# A two-helix minibinder against a cyanobacterial response regulator

The starting design is a 72-residue minibinder that lays two helices against a response regulator from Cyanobacteriota.

Target sequence: MCNSTIPHKGLRVLVVDSDLDSRELLIALFDGYEIETVTATCVSESLEAMQNTLPDLLISEIALPIEDGYTLMRKVQAFETNHRVRIPAIALTARTGNENRAQALAAGFCRHLPKPLDIDELIAAVACITEPNQEVAASTCS

Starting binder: LRREFNRVDEELRAAIKEFVRYLRILHAGLHTFSERRLRYYRRKVREARREVERVKREFRVLLRGMRRLEAQ

On the binder's first helix, Ile16 and Val20 cover a hydrophobic patch formed by target Leu25, Ala28 and Leu29, flanked by charged contacts. On the second, Phe59 and Leu63 rest against target Tyr33, while basic side chains pair with target Asp31 and Glu34. The end of this helix meets a loop near the target's N-terminus.

All structures here come from models, and every effect on binding is computed from them rather than measured. Each mutant is made from the current lead and compared with it, beginning with the starting design.

## The second helix and its surroundings

What does R67W do near the end of the second helix? Predicted affinity falls. Binder Arg67 hydrogen-bonds to the backbone of target Pro7 and Tyr33 and forms a salt bridge with Glu34. Tryptophan keeps the Pro7 bond and lies against target His8, Lys9 and Glu34, but gives up the other two polar links. Contacts also shift elsewhere, and the added packing apparently cannot make up the difference.

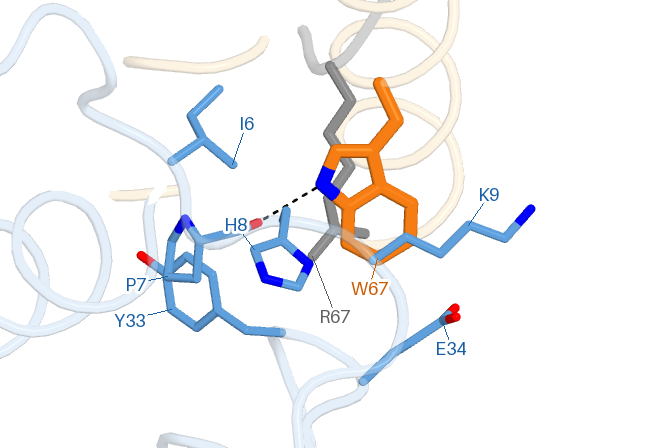
R67W beside target Pro7, Tyr33 and Glu34, with the old side chain gray, the new one orange and target residues blue. Only one of the repeated predictions is pictured each time, with dashes for its possible hydrogen bonds; only those that persist from model to model count as bonds in the text.

How does R49Y fare? It brings a large predicted loss. Binder Arg49 only grazes target Glu24, and tyrosine finds no lasting partner. The contacts do not explain so large an effect.

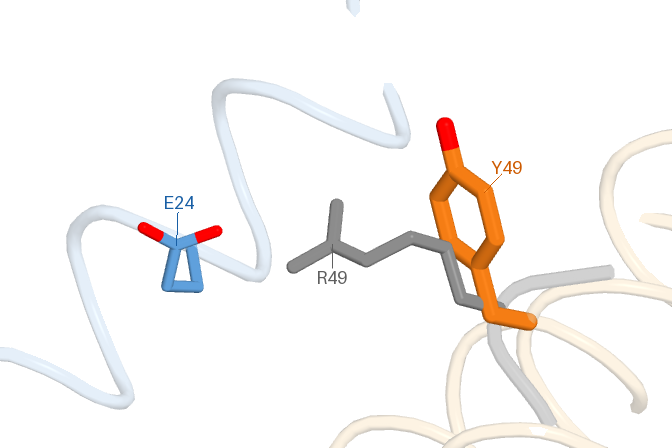
R49Y with target Glu24.

Can lysine stand in for arginine in R67K? Predicted affinity falls sharply, and the mutant cannot be placed reliably on the target. Lysine keeps the charge but lacks the branched guanidinium group that donates hydrogen bonds in several directions. Together with R67W, this suggests that the site needs arginine's whole polar network.

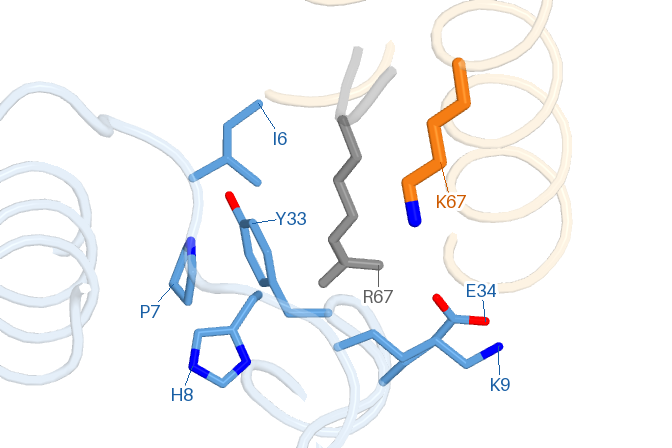
R67K laid onto the earlier pose, near target Pro7, Tyr33 and Glu34.

What happens when I16P is paired with R64Q? The pair is predicted to be very harmful, leaving the binding mode uncertain. Proline probably disturbs the first helix where Ile16 covers the target's hydrophobic patch, while glutamine removes the charge that binder Arg64 offers target Glu34. Either mutation could be responsible.

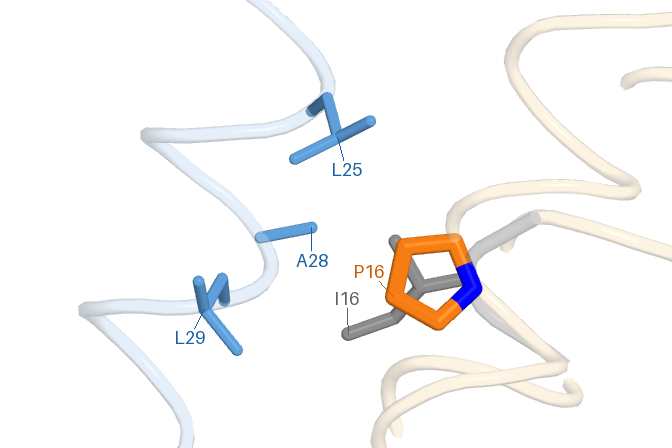
I16P overlaid on the earlier pose, with target Leu25, Ala28 and Leu29.

How does an aromatic ring suit the site in L63F? The predicted loss is large, and no dependable pose emerges. Binder Leu63 sits against target Tyr33. Phenylalanine is also hydrophobic, so its greater bulk and different shape are the likelier problems.

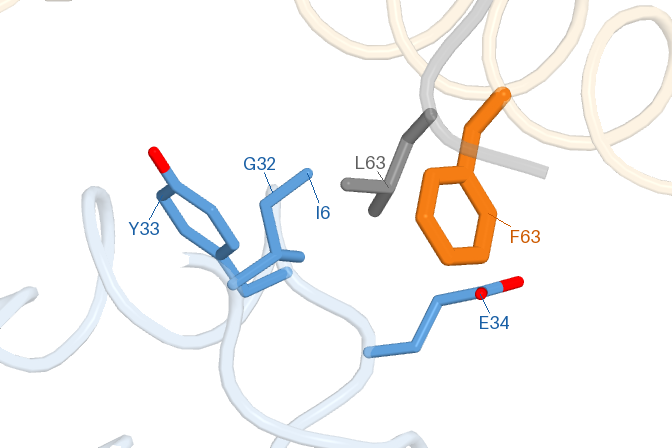
L63F placed on the earlier pose, among target Ile6, Gly32, Tyr33 and Glu34.

What follows from K17V with K56E? Predicted affinity falls steeply, with no clear placement for the binder. Its Lys17 only brushes target Ile119, but Lys56 lies against target Gly32 and forms a salt bridge with Asp31. Glutamate would turn that attraction into repulsion, a plausible cause, although neither mutation is tested alone.

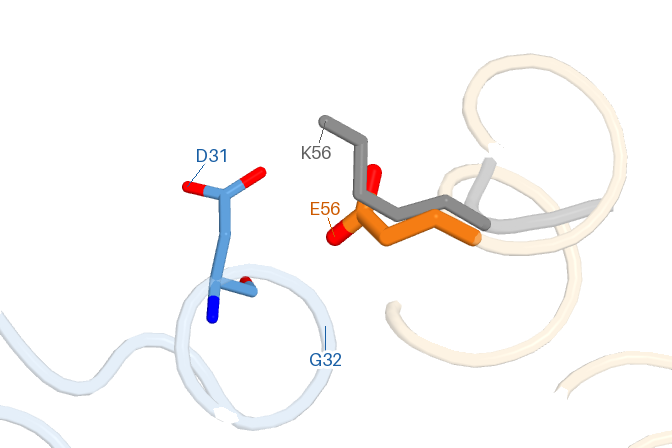
K56E laid onto the earlier pose, beside target Asp31 and Gly32.

What does E70W do beside the target's N-terminal loop? It is predicted to be very harmful. Binder Glu70 hydrogen-bonds to target Thr5 and touches Ile6, whereas the mutant has no trustworthy pose. The bulky indole may be hard to accommodate here.

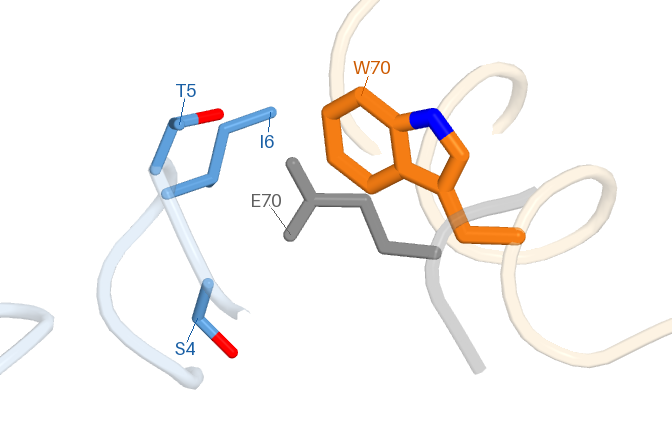
E70W overlaid on the earlier pose, with target Ser4, Thr5 and Ile6.

How do R60H and E70N fare together? They produce a large predicted loss and an uncertain pose. Binder Arg60 holds target Asp31 by both a salt bridge and a backbone hydrogen bond, which a shorter, mostly neutral histidine is unlikely to reproduce. The loop contact at binder position 70 is mutated too, so the effects cannot be separated.

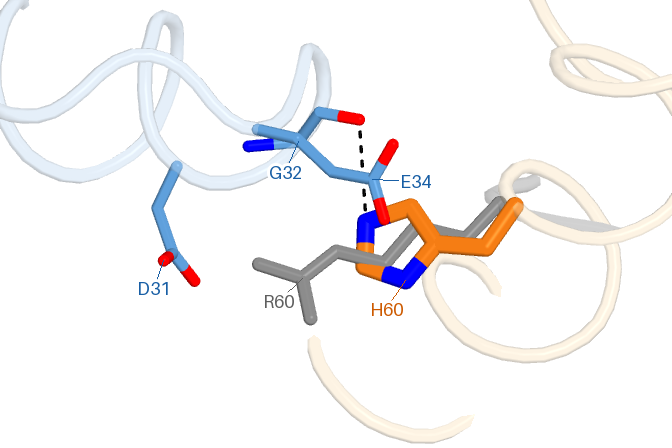
R60H with target Asp31, Gly32 and Glu34.

What comes of a larger side chain in M66W? Predicted affinity falls a long way. Tryptophan touches target Ile6 as methionine does, but binder Glu70 loses its contact with that residue. Crowding at the loop is one possible reason, and a new hydrogen bond from binder Asp9 to target Tyr33 does not compensate.

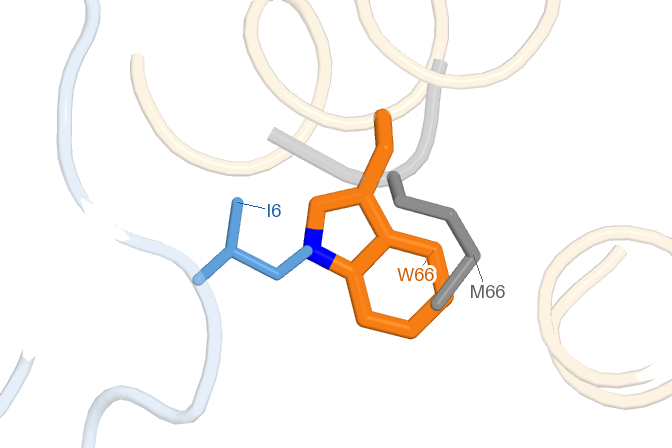
M66W beside target Ile6.

## The first helix and the Tyr33 patch

What is the effect of R13H? Predicted affinity rises, and this mutant becomes the current lead. Histidine keeps arginine's packing against target Ile119 but drops its salt bridge with Asp120, while binder Asp9 gains a hydrogen bond to target Tyr33. That bond also appears with R67W and M66W, so it is no guarantee of a gain. A more compact side chain may simply fit better beside Ile119.

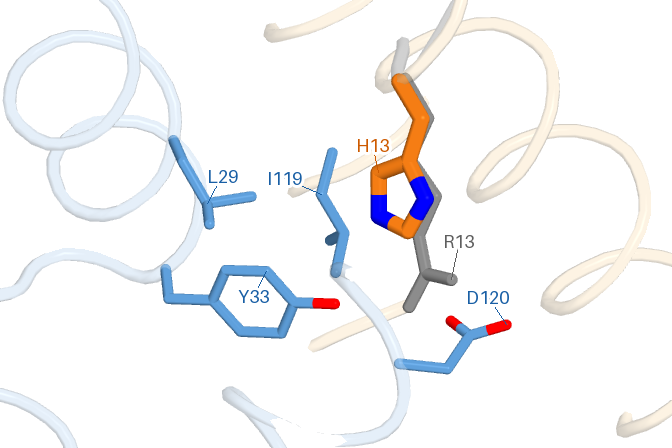
R13H among target Leu29, Tyr33, Ile119 and Asp120.

What happens when F59A trims a ring to a methyl group? A large predicted loss follows. Binder Phe59 covers target Gly32 and Tyr33, where glycine's lack of a side chain leaves room for a ring. Alanine makes no stable contact and the binder adopts a different pose, suggesting that the ring is an anchor.

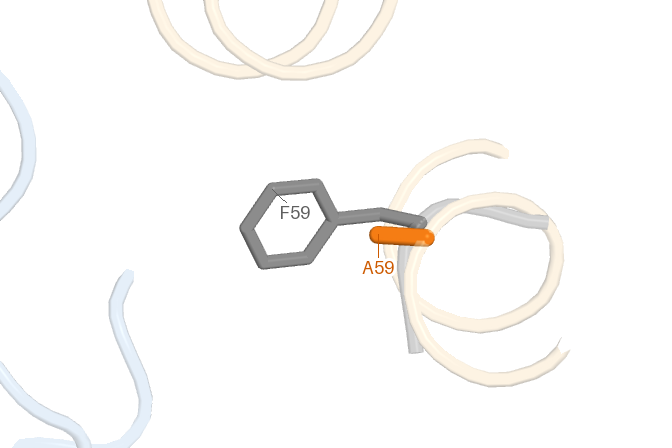
F59A, with the old binder laid onto the new pose.

How does R24H fare opposite target Asp21? It is predicted to be helpful and joins R13H in the current lead. Histidine replaces the salt bridge to Asp21 with a hydrogen bond while still packing against it, and binder Val20 regains its contact with the same residue. The compact ring may let the helices sit together more snugly.

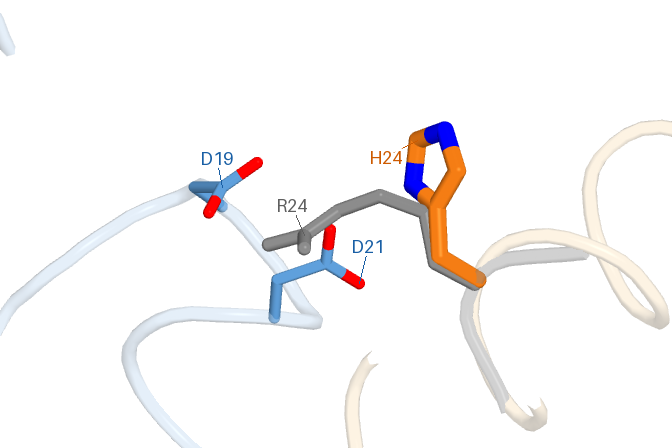
R24H with target Asp19 and Asp21.

What do D9K and H13N do together? They give a predicted gain, and both are carried forward. Binder Asp9 hydrogen-bonds to target Tyr33 but sits near the like charge of Asp120; lysine gives up that bond and forms a salt bridge with Asp120. Binder Asn13 keeps the contact with target Ile119. Replacing repulsion with attraction is a reasonable explanation, but the credit belongs to the pair.

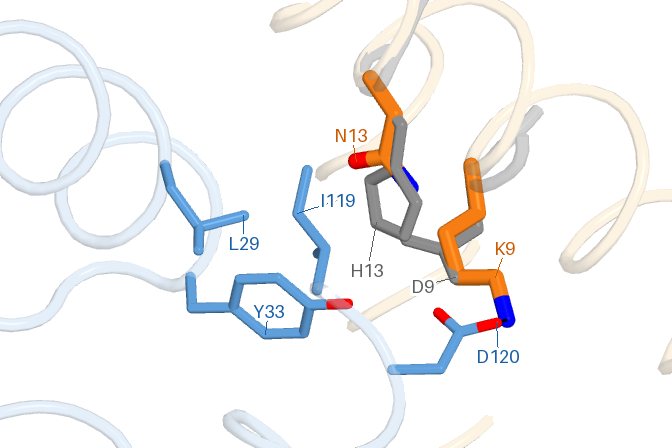
D9K and H13N with target Leu29, Tyr33, Ile119 and Asp120.

How does this lead respond to F59G? Its predicted affinity falls sharply. The packing against target Gly32 and Tyr33 disappears, and binder Arg60 loses its hydrogen bond to the backbone of target Asp31. As with alanine, removing the ring seems to unsettle more than one site.

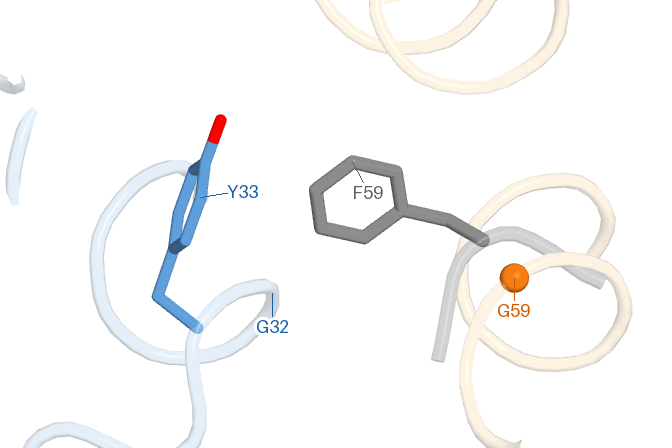
F59G beside target Gly32 and Tyr33.

What about L63G, one turn along? This mutation is predicted to be very harmful, and no reliable pose is found. Glycine removes the side chain that meets target Tyr33 and tends to loosen helices. With phenylalanine also disfavored, leucine appears well matched to the space.

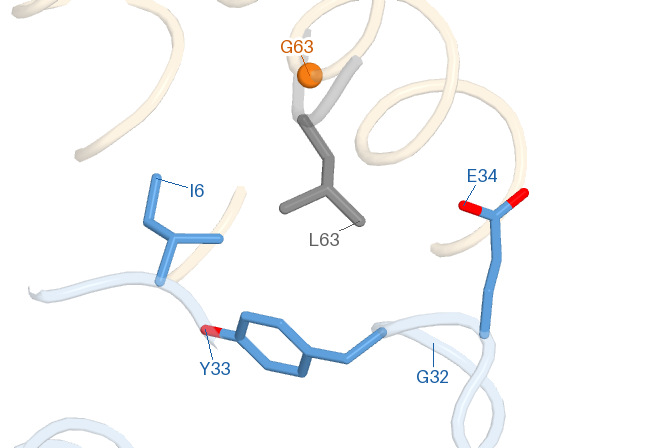
L63G laid onto the earlier pose, near target Ile6, Gly32, Tyr33 and Glu34.

## The polar rim and neighboring contacts

What do E10Y and L23K change? Predicted affinity holds about level, so neither is kept. Tyrosine removes a negative charge near target Asp120, packing against and hydrogen-bonding to it instead. Lysine trades leucine's packing against target Glu24 for a salt bridge. However, binder Ile16 loses touch with target Leu29, so gains and losses may cancel.

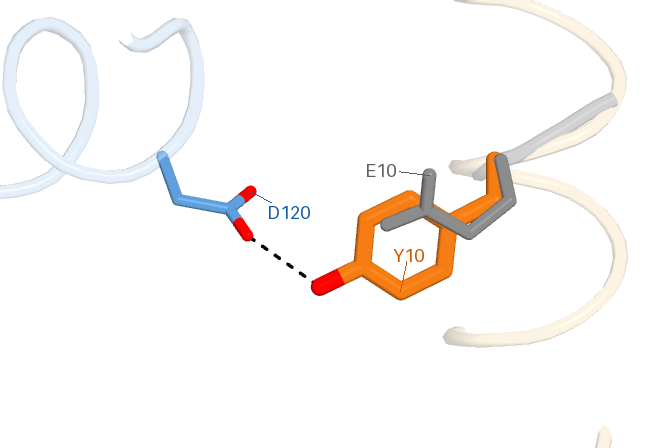
E10Y with target Asp120.

How does F59L combine with E70V? The result is a large predicted loss. Leucine reaches target Tyr33 but not Gly32. Valine loses glutamate's contacts with the target loop, now at Ser4 and Ile6, and binder Arg64 loses its salt bridge to target Glu34. The missing ring would fit the other Phe59 results, though this pair does not isolate it.

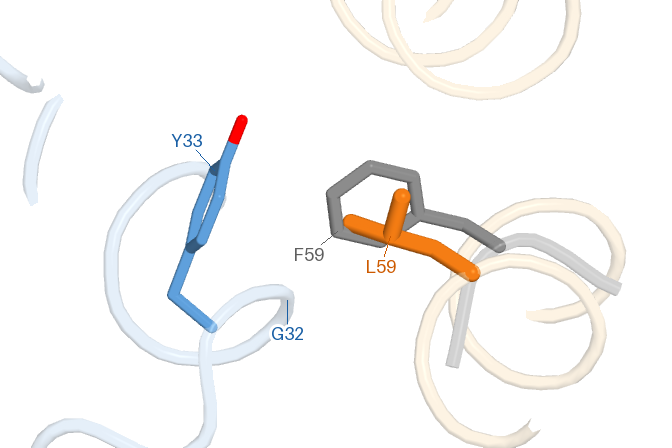
F59L beside target Gly32 and Tyr33.

Can asparagine do histidine's job in H24N? Predicted affinity falls. Both side chains touch and hydrogen-bond to target Asp21, so the contacts leave the preference for histidine unexplained.

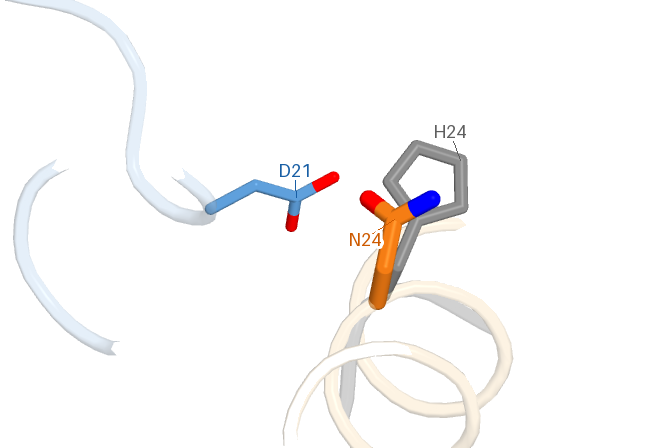
H24N with target Asp21.

What does E70S do on its own? It is predicted to be harmless but offers no clear gain, so the current lead keeps Glu70. Serine makes no lasting contact with target Ser4 or Ile6, which suggests those contacts are dispensable. The predicted loss with E70W therefore more likely reflects added bulk than a missing hydrogen bond.

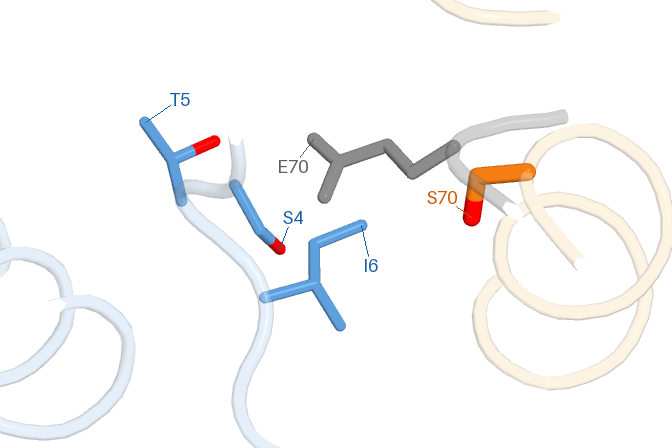
E70S near target Ser4, Thr5 and Ile6.

## What the target wants from a binder

The best design of the series carries D9K, R13N (by way of histidine) and R24H, and its predicted affinity is far above that of the start.

Its sequence: LRREFNRVKEELNAAIKEFVRYLHILHAGLHTFSERRLRYYRRKVREARREVERVKREFRVLLRGMRRLEAQ

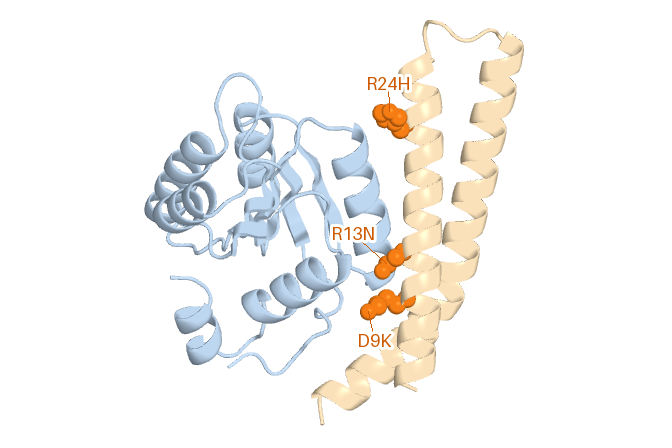
The whole final complex, with the target pale blue, the binder pale orange and side chains that differ from the start as orange spheres.

On the binder's second helix, the predictions favor an aromatic Phe59 over target Gly32 and Tyr33, a medium-sized Leu63 beside it, and Arg67 linking the target's backbone with Glu34. Basic residues at binder positions 56, 60 and 64 complement target Asp31 and Glu34, though the evidence comes only from paired mutations. The same caution applies to binder Ile16 on the hydrophobic patch.

On the first helix, the predictions favor His24 against target Asp21, and the combination of a positive Lys9 near target Asp120 with a compact Asn13 against target Ile119. Binder position 70 accepts either glutamate or serine.

The predictions argue against shrinking binder Phe59, resizing Leu63, replacing Arg67, or placing tryptophan at 66 or 70 or tyrosine at 49. Proline within the first helix and an added negative charge facing target Asp31 are probably also best avoided.